# Designing a minibinder against a tetratricopeptide repeat protein

The target was a tetratricopeptide repeat protein from Pseudomonadota.

Target sequence: MRFAFIFLALTSFQSFSQDFESTESDILFLKIQELEQEIAELRNELETQAYLLEKLLNELESIGEESEAELTEEIVDEDIFRFEGINDSQSIDEVYDSAINALENDDLENAKRLLDFFLINFPDAERIPLVLFWLGEISFINGDIDDSFIYFLELVSNHEDHWRAPQSHKRLGDIYLSKDDLDNAKAKYNFVLKNYPNNSVSSIVLQILENME

Starting binder sequence: MSEFAEALDDFIFQLIDRYLASGDKRRYRLMMKLFFRHSRIVDREEAGEISEDEAEAEFEEIYSLVLAVASS

Backbone model:
């Protein structure tokens, strides 16, 4: 009697196993078809977005070329005149926005004048770390390495918890590297790795250190 | 700031270094403009001028432009 039950159980198991495999195969096939349709839809959307982005990129490039000299000179003179002696938060934001507009128009000279004005006149503003960061970047790009060093050093010394501090430490290393001071450059890059191990800037610094060998 | 926004900022920062080192002035200038715009979105979200969802949508636009610059 026990052998008959085992034989019936084996037969039922084989029948169930074959039905399960066929049903699973049909489900997987439908899933593959759904995924293929989703991929096609995503590709179509990607192509549309790429077209729109190329159009926007051309507009961005055109704005920078057409308005650099005329717009920036007029804005800087007018903005500086309007903002002198002002010390409320709305006027502080207007000075900062004017400086960023000059940066977006590739007018580094006037952007620097507005950011220096901001630094001198609003030394306690919440935006001071960002002002220092941009002055550091402008100076670095212009080859004013000593000025760049001062701005980034002030940021990391006085605003050490600001989210721009890791990138500012990295730039201090870059400044040492630009002066062929390899020992101080390496020390600064290693400082970044030690103090910001989870920040993406540490991945950048690792690549730099590997290339310095 | 969200993990996406932070990673995007660092990606822009890395690309700026790459284009500056290679002498690619056009991509360098475009990437700097995106860097300034990203920073402005962060400021507006922290000031409460835009919601977290609005800021994320603007960061997604920045990311798309970054990819366009990199692939152009």
């Amino acid at each position: 009697m026990r052998f008959a039950f085992i034989f019936l159980a084996l037969t039922s198991f084989q029948s169930f196993s074959q039905d399960f495999e066929s049903t699973e195969s049909d489900i997987l096939f439908l899933k593959i078809q759904e995924l293929e349709q989703e991929i096609a839809e995503l590709r179509n959307e990607l192509e549309t977005q790429a077209y729109l982005l190329e159009k926007l990129l051309n507009e961005l490039e055109s704005i920078g070329e057409e308005s650099e000299a005329e717009l920036t000179e007029e804005i800087v003179d007018e903005d500086i005149f309007r903002f002198e002696g002002i010390n409320d938060s709305q006027s502080i934001d207007e000075v900062y926005d004017s400086a960023i507009n000059a940066l977006e128009n590739d007018d580094l000279e006037n952007a620097k004048r507005l950011l220096d004005f901001f630094l001198i006149n609003f030394p306690d503003a919440e935006r001071i770390p960002l002002v220092l960061f941009w002055l550091g970047e402008i100076s670095f790009i212009n080859g004013d390495i000593d000025d760049s060093f001062i701005y980034f050093l002030e940021l990391v010394s006085n605003h050490e918890d600001h989210w721009r501090a890791p990138q500012s430490h990295k730039r201090l290393g870059d400044i040492y590297l630009s002066k062929d001071d390899l020992d101080n450059a390496k020390a600064k890059y290693n400082f970044v790795l030690k103090n910001y191990p989870n920040n993406s800037v540490s991945s950048i610094v690792l690549q730099i250190l590997e290339n310095m060998e | 700031m969200s993990e996406f926004a932070e990673a995007l900022d660092d990606f822009i920062f890395q690309l700026i270094d790459r284009y500056l080192a290679s002498g690619d002035k056009r991509r360098y200038r475009l990437m700097m403009k995106l860097f300034f715009r990203h920073s402005r979105i962060v400021d507006r979200e922290e000031a409460g001028e835009i919601s977290e969802d609005e800021a994320e949508a603007e960061f997604e636009e920045i990311y798309s432009l970054v990819l366009a610059v990199a692939s152009s």

All structures and binding outcomes described here were computed, and none was measured.

## 1. L20R

The first candidate put arginine in place of L20, a residue in the binder's first helix that only grazed target F140. The result was a predicted gain, and the candidate became the running best.

R20 lay against F140, although it also approached the positive charge of target R171, and binder Y28 lost contact with target I141. The longer side chain probably covered the aromatic ring well enough to outweigh those costs.

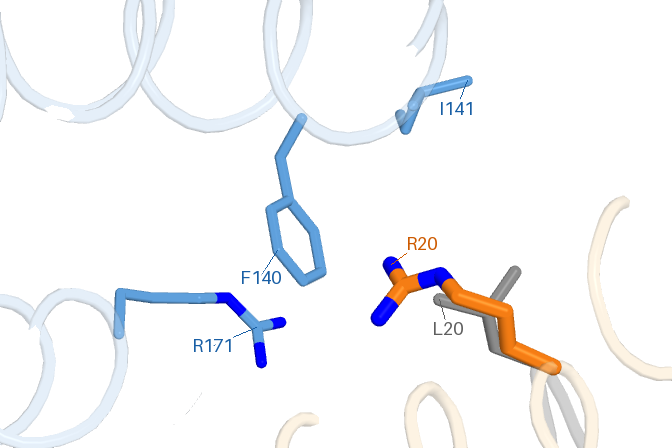
L20R beside target F140, I141 and R171, with the old side chain in gray, the new one in orange and target residues in blue. Throughout, dashed lines are the polar contacts of just the one model drawn; a bond that most other predictions lack is treated as absent in the text.

## 2. D9Y

Binder D9, also in the first helix, touched target W163, formed a salt bridge with R164 and hydrogen-bonded to Q167. With tyrosine in its place, the candidate ranked far lower than the running best and was dropped.

No reliable binding arrangement emerged, so the new contacts could not be read. A bulky, neutral ring presumably could not replace a small carboxylate that served both a charged partner and a polar one.

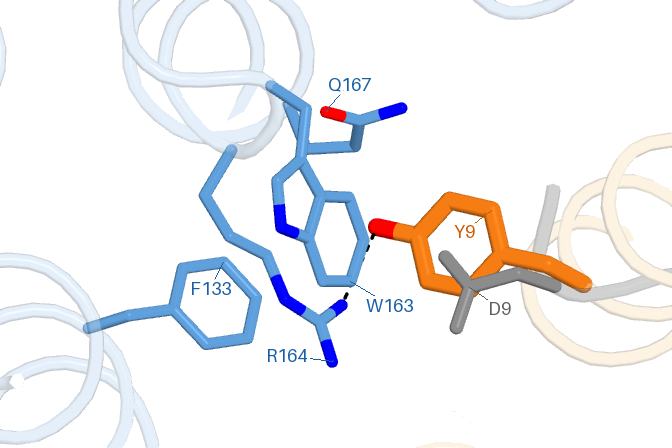
D9Y with target F133, W163, R164 and Q167.

## 3. R40N

In the second helix, binder R40 was shortened to asparagine. The arginine had rested against target I100, hydrogen-bonded to the backbone of D97 and paired with the charge of E104. The modelled interaction got weaker, so R40 stayed.

N40 kept only a marginal contact with D97, while binder Y28 regained target I141. Asparagine seemingly lacked both the reach and the charge to engage this acidic stretch of target helix.

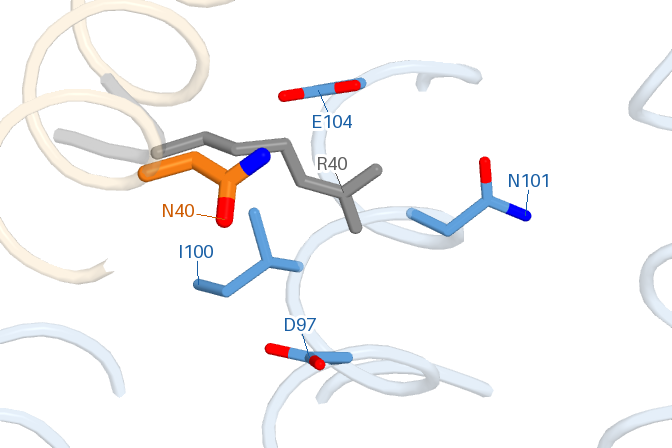
R40N with target D97, I100, N101 and E104.

## 4. L65P

This candidate introduced proline at binder L65, which leaned on target L56 from the third helix. It was predicted to bind worse and was set aside.

P65 scarcely reached L56, and the binder shifted on the target. Some contacts appeared, including binder L30 with target L57, but binder D9 lost target W163 and binder D43 lost its salt bridge to target R127. Proline lacks the backbone NH that a helix uses for hydrogen bonding, so a local distortion may have spread across the interface.

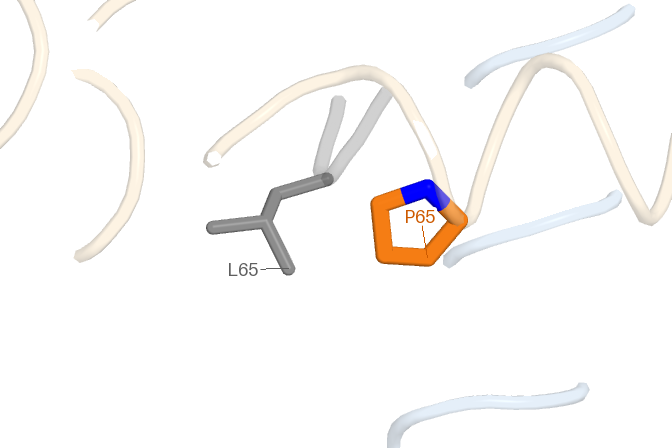
L65P, with the old binder overlaid on the new pose and no target residue near enough to draw.

## 5. H38N

Binder H38, in the second helix, had no persistent contact with the target. Its replacement by asparagine ranked higher and joined L20R in the running best.

N38 had no lasting target partner either. Elsewhere, binder K33 gained a salt bridge to target D106 and binder R40 a hydrogen bond to target N101, while binder D43 fitted less closely against target R127. A subtle adjustment of the helix may have been responsible, but no direct contact explained the result.

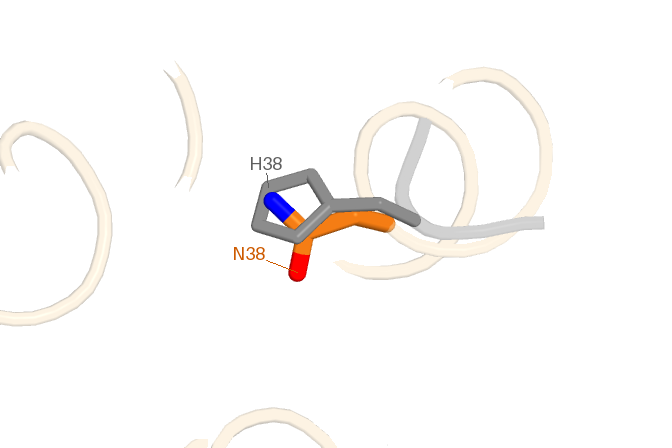
H38N, with no target residue close enough to show.

## 6. F36Y

The substitution F36Y added a hydroxyl to a ring on the binder's second helix that nestled against target L103, E104 and W134. The modelled interaction got stronger, and the substitution was carried forward.

Y36 kept the same partners, and neighbouring binder R37 gained a salt bridge to target E104. Tyrosine plausibly suited this partly nonpolar, partly charged surface. No hydrogen bond from its hydroxyl to the target was identified, however, so the benefit may have been indirect.

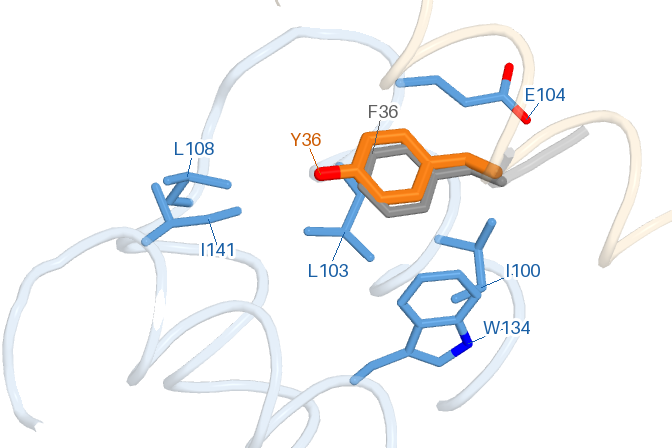
F36Y among target I100, L103, E104, L108, W134 and I141.

## 7. K33R

Arginine next replaced binder K33, a second-helix residue that touched target L60, hydrogen-bonded to its backbone and formed a salt bridge with D106. The ranking hardly moved, and the running best kept lysine.

R33 retained the L60 contacts and exchanged the salt bridge for a hydrogen bond to the backbone of target E61. The binder's own E61 met target L56, and binder L65 met target L57. These additions apparently just balanced the lost charge pair.

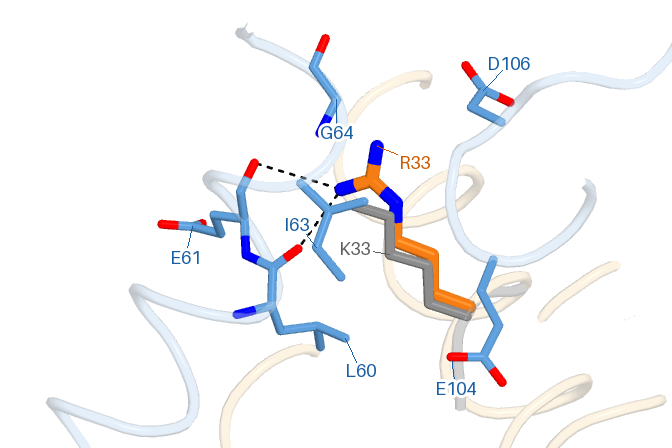
K33R with target L60, E61, I63, G64, E104 and D106.

## 8. D43G

Binder D43 formed a salt bridge from the second helix to target R127. Changing it to glycine brought a predicted loss, and the aspartate was retained.

G43 offered R127 only a backbone hydrogen bond. Despite some new contacts elsewhere, binder R37 lost its pairing with target E104, and binder R40 its hydrogen bond to target D97. Both the missing charge and glycine's tendency to loosen helices could have contributed.

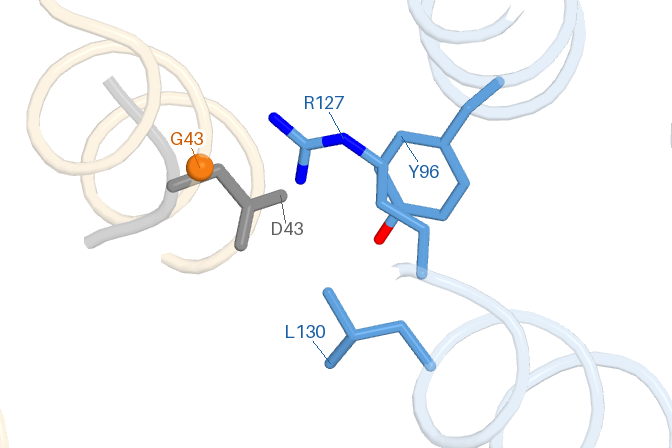
D43G with target Y96, R127 and L130.

## 9. S64R

In the third helix, binder S64, which brushed target L53, became arginine. The candidate was predicted to bind about as well as the running best and was not adopted.

R64 found no stable partner, and binder L30 lost contact with target E61. The nearby target leucines offered no complementary charge, which may be why the added arginine achieved little.

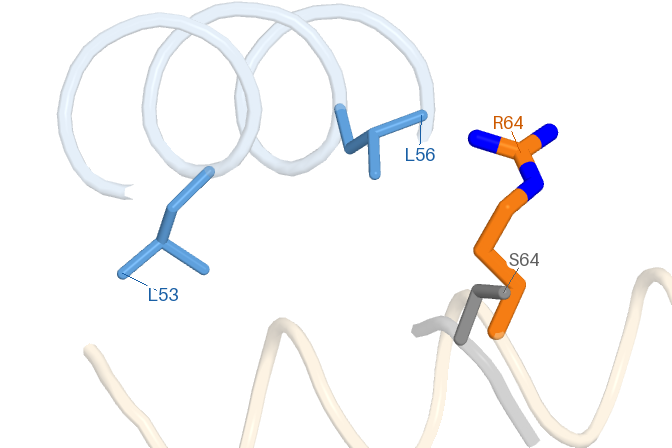
S64R near target L53 and L56.

## 10. E56Q

The substitution E56Q removed a negative charge from a site in the binder's third helix that had no regular target contact. Predicted binding was essentially unchanged, and E56 remained.

Q56 likewise stayed clear of the target, and the other contacts held. This charge probably lay too far from the interface to matter.

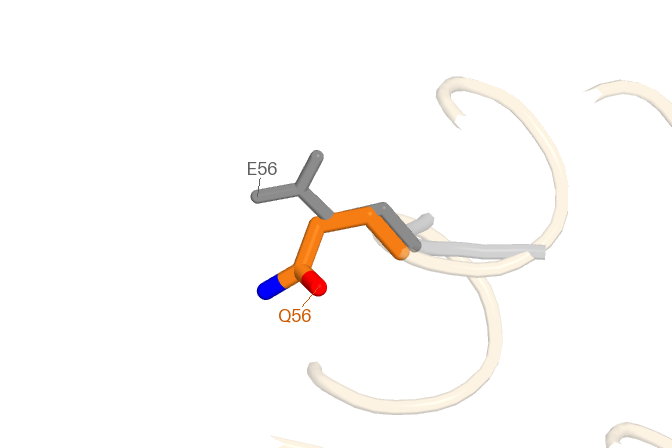
E56Q, with no target residue within drawing range.

## 11. R29K

Lysine was tried at binder R29 in the second helix. The arginine had lain against target D106, formed a salt bridge with it and hydrogen-bonded to the backbone of target E61. The candidate ranked about level with the running best, which stayed in place.

K29 kept only the salt bridge, and binder L34 lost contact with target L60. The positive charge may have been the useful feature, and either side chain could supply it.

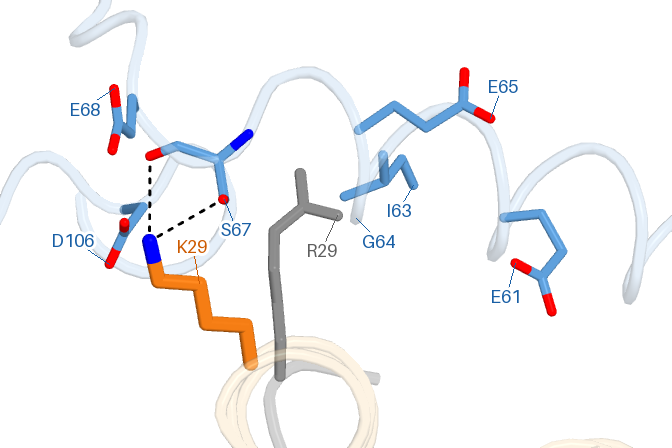
R29K with target E61, I63, G64, E65, S67, E68 and D106.

## 12. F35L

From the second helix, binder F35 fitted against target F133, W134 and R164. Substituting leucine caused a large predicted loss, and the candidate was discarded.

L35 reached only W134. Binder D9 and D10 both lost their hydrogen bonds to target Q167, while binder F13 traded target K170 for F133 and E137. The broad phenyl ring probably filled this aromatic site in a way that also positioned the first helix, something leucine's hydrophobicity alone could not do.

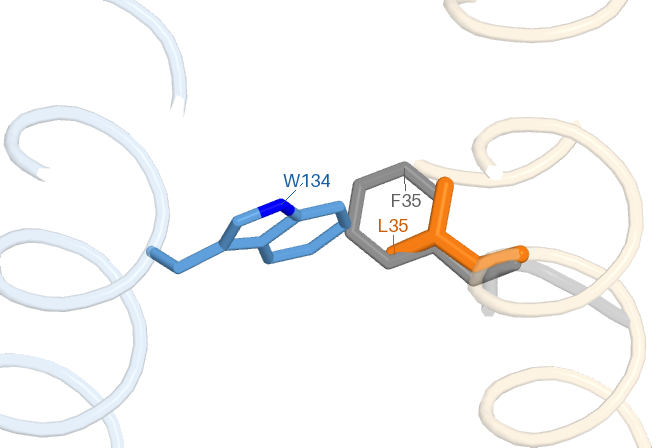
F35L beside target W134, with the old binder overlaid on the new pose.

## 13. L34F

The adjacent binder residue, L34, touched target L60 and was enlarged to phenylalanine. The modelled interaction was about as strong as before, so the running best kept leucine.

F34 made no sustained target contact. Binder R40 gained a salt bridge to target D97, while the losses included binder R26 with target E61 and binder L30 with target L60. The contacts around L60 seemed dispensable, or else were compensated.

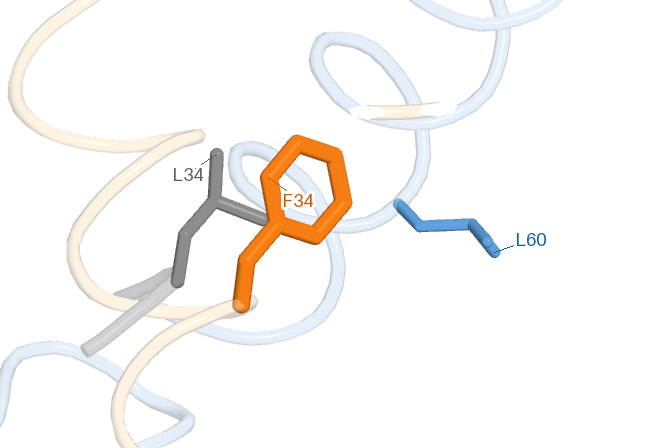
L34F with target L60.

## 14. L65Q

Binder L65, still resting against target L56, was this time replaced by glutamine. There was no clear predicted gain or loss, and the substitution was not kept.

Q65 had no consistent target partner, and binder R26, R29 and L30 each gave up some contact. Since the interaction with L56 could disappear at little cost, the earlier penalty from proline more likely came from its effect on the backbone than from the removal of leucine.

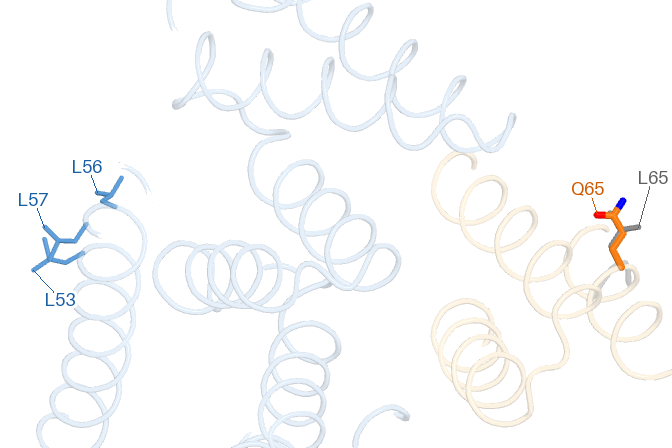
L65Q with target L53, L56 and L57.

## 15. E46L

Late in the second helix, binder E46 made glancing contact with target W163. A candidate with leucine there ranked much the same, leaving the running best unaltered.

L46 also just skimmed W163. The position was probably too distant for a nonpolar side chain to bury much of the tryptophan ring.

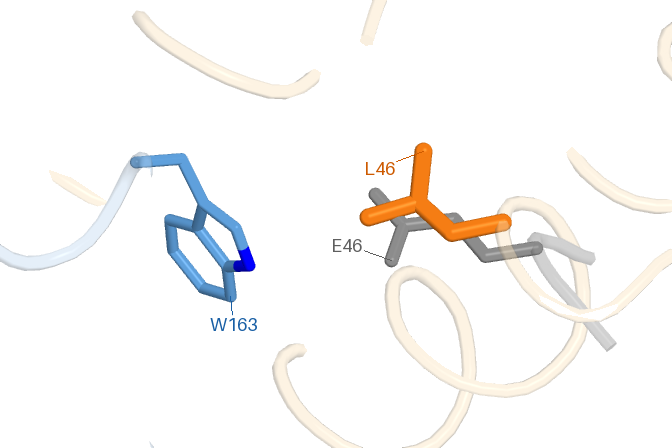
E46L with target W163.

## 16. F13Y

Tyrosine replaced binder F13, whose ring extended from the first helix to lie against target Q167, K170 and R171. This candidate was predicted to bind far worse, and F13 was retained.

Y13 kept those partners and added a hydrogen bond to the backbone of Q167. Binder K33 gained one to the backbone of target E61, while binder E49 came near the like charge of target D93. These contacts did not readily explain so large a loss. One possibility is that stripping water from the hydroxyl in a snug site cost more than its new bond returned.

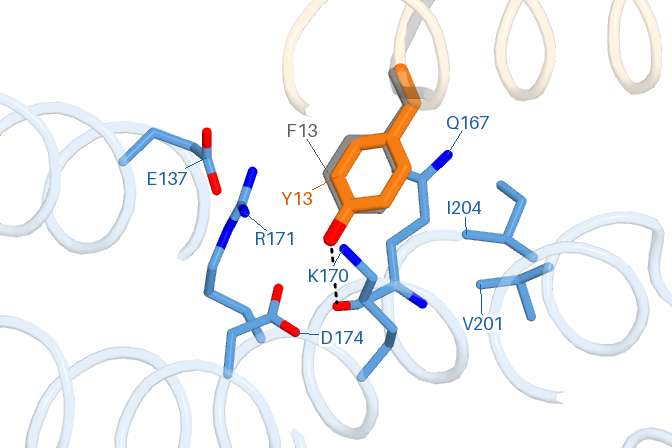
F13Y among target E137, Q167, K170, R171, D174, V201 and I204.

## The resulting design

The best design overall was candidate 6, which combined L20R, H38N and F36Y. It ranked far higher than the starting binder, and its interface was predicted with confidence.

Final binder sequence: MSEFAEALDDFIFQLIDRYRASGDKRRYRLMMKLFYRNSRIVDREEAGEISEDEAEAEFEEIYSLVLAVASS

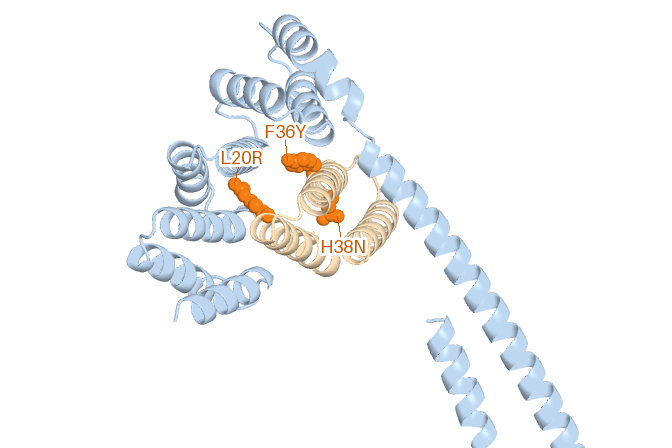
The final complex, with the target in pale blue, the binder in pale orange and the side chains that differ from the start as orange spheres.

## What the predictions favored

The predictions favored a binder with aromatic residues closely matched to their sites: F35 against target F133, W134 and R164, F13 against target Q167, K170 and R171, and Y36 against target L103, E104 and W134. The same added hydroxyl gave a predicted gain at binder position 36 and a large predicted loss at 13.

Around these rings, complementary charges were preferred, with binder D9 facing target R164, binder D43 facing target R127 and the long binder R40 reaching target E104. Arginine was also favored at binder position 20, beside target F140, as was asparagine at 38, apparently for indirect reasons.

The changes to avoid, by these predictions, were leucine at binder position 35, tyrosine at 9 or 13, short neutral residues at 40 or 43, and proline at 65. The substitutions tried at 29, 33, 34, 46, 56 and 64, along with glutamine at 65, were tolerated but offered no modelled advantage.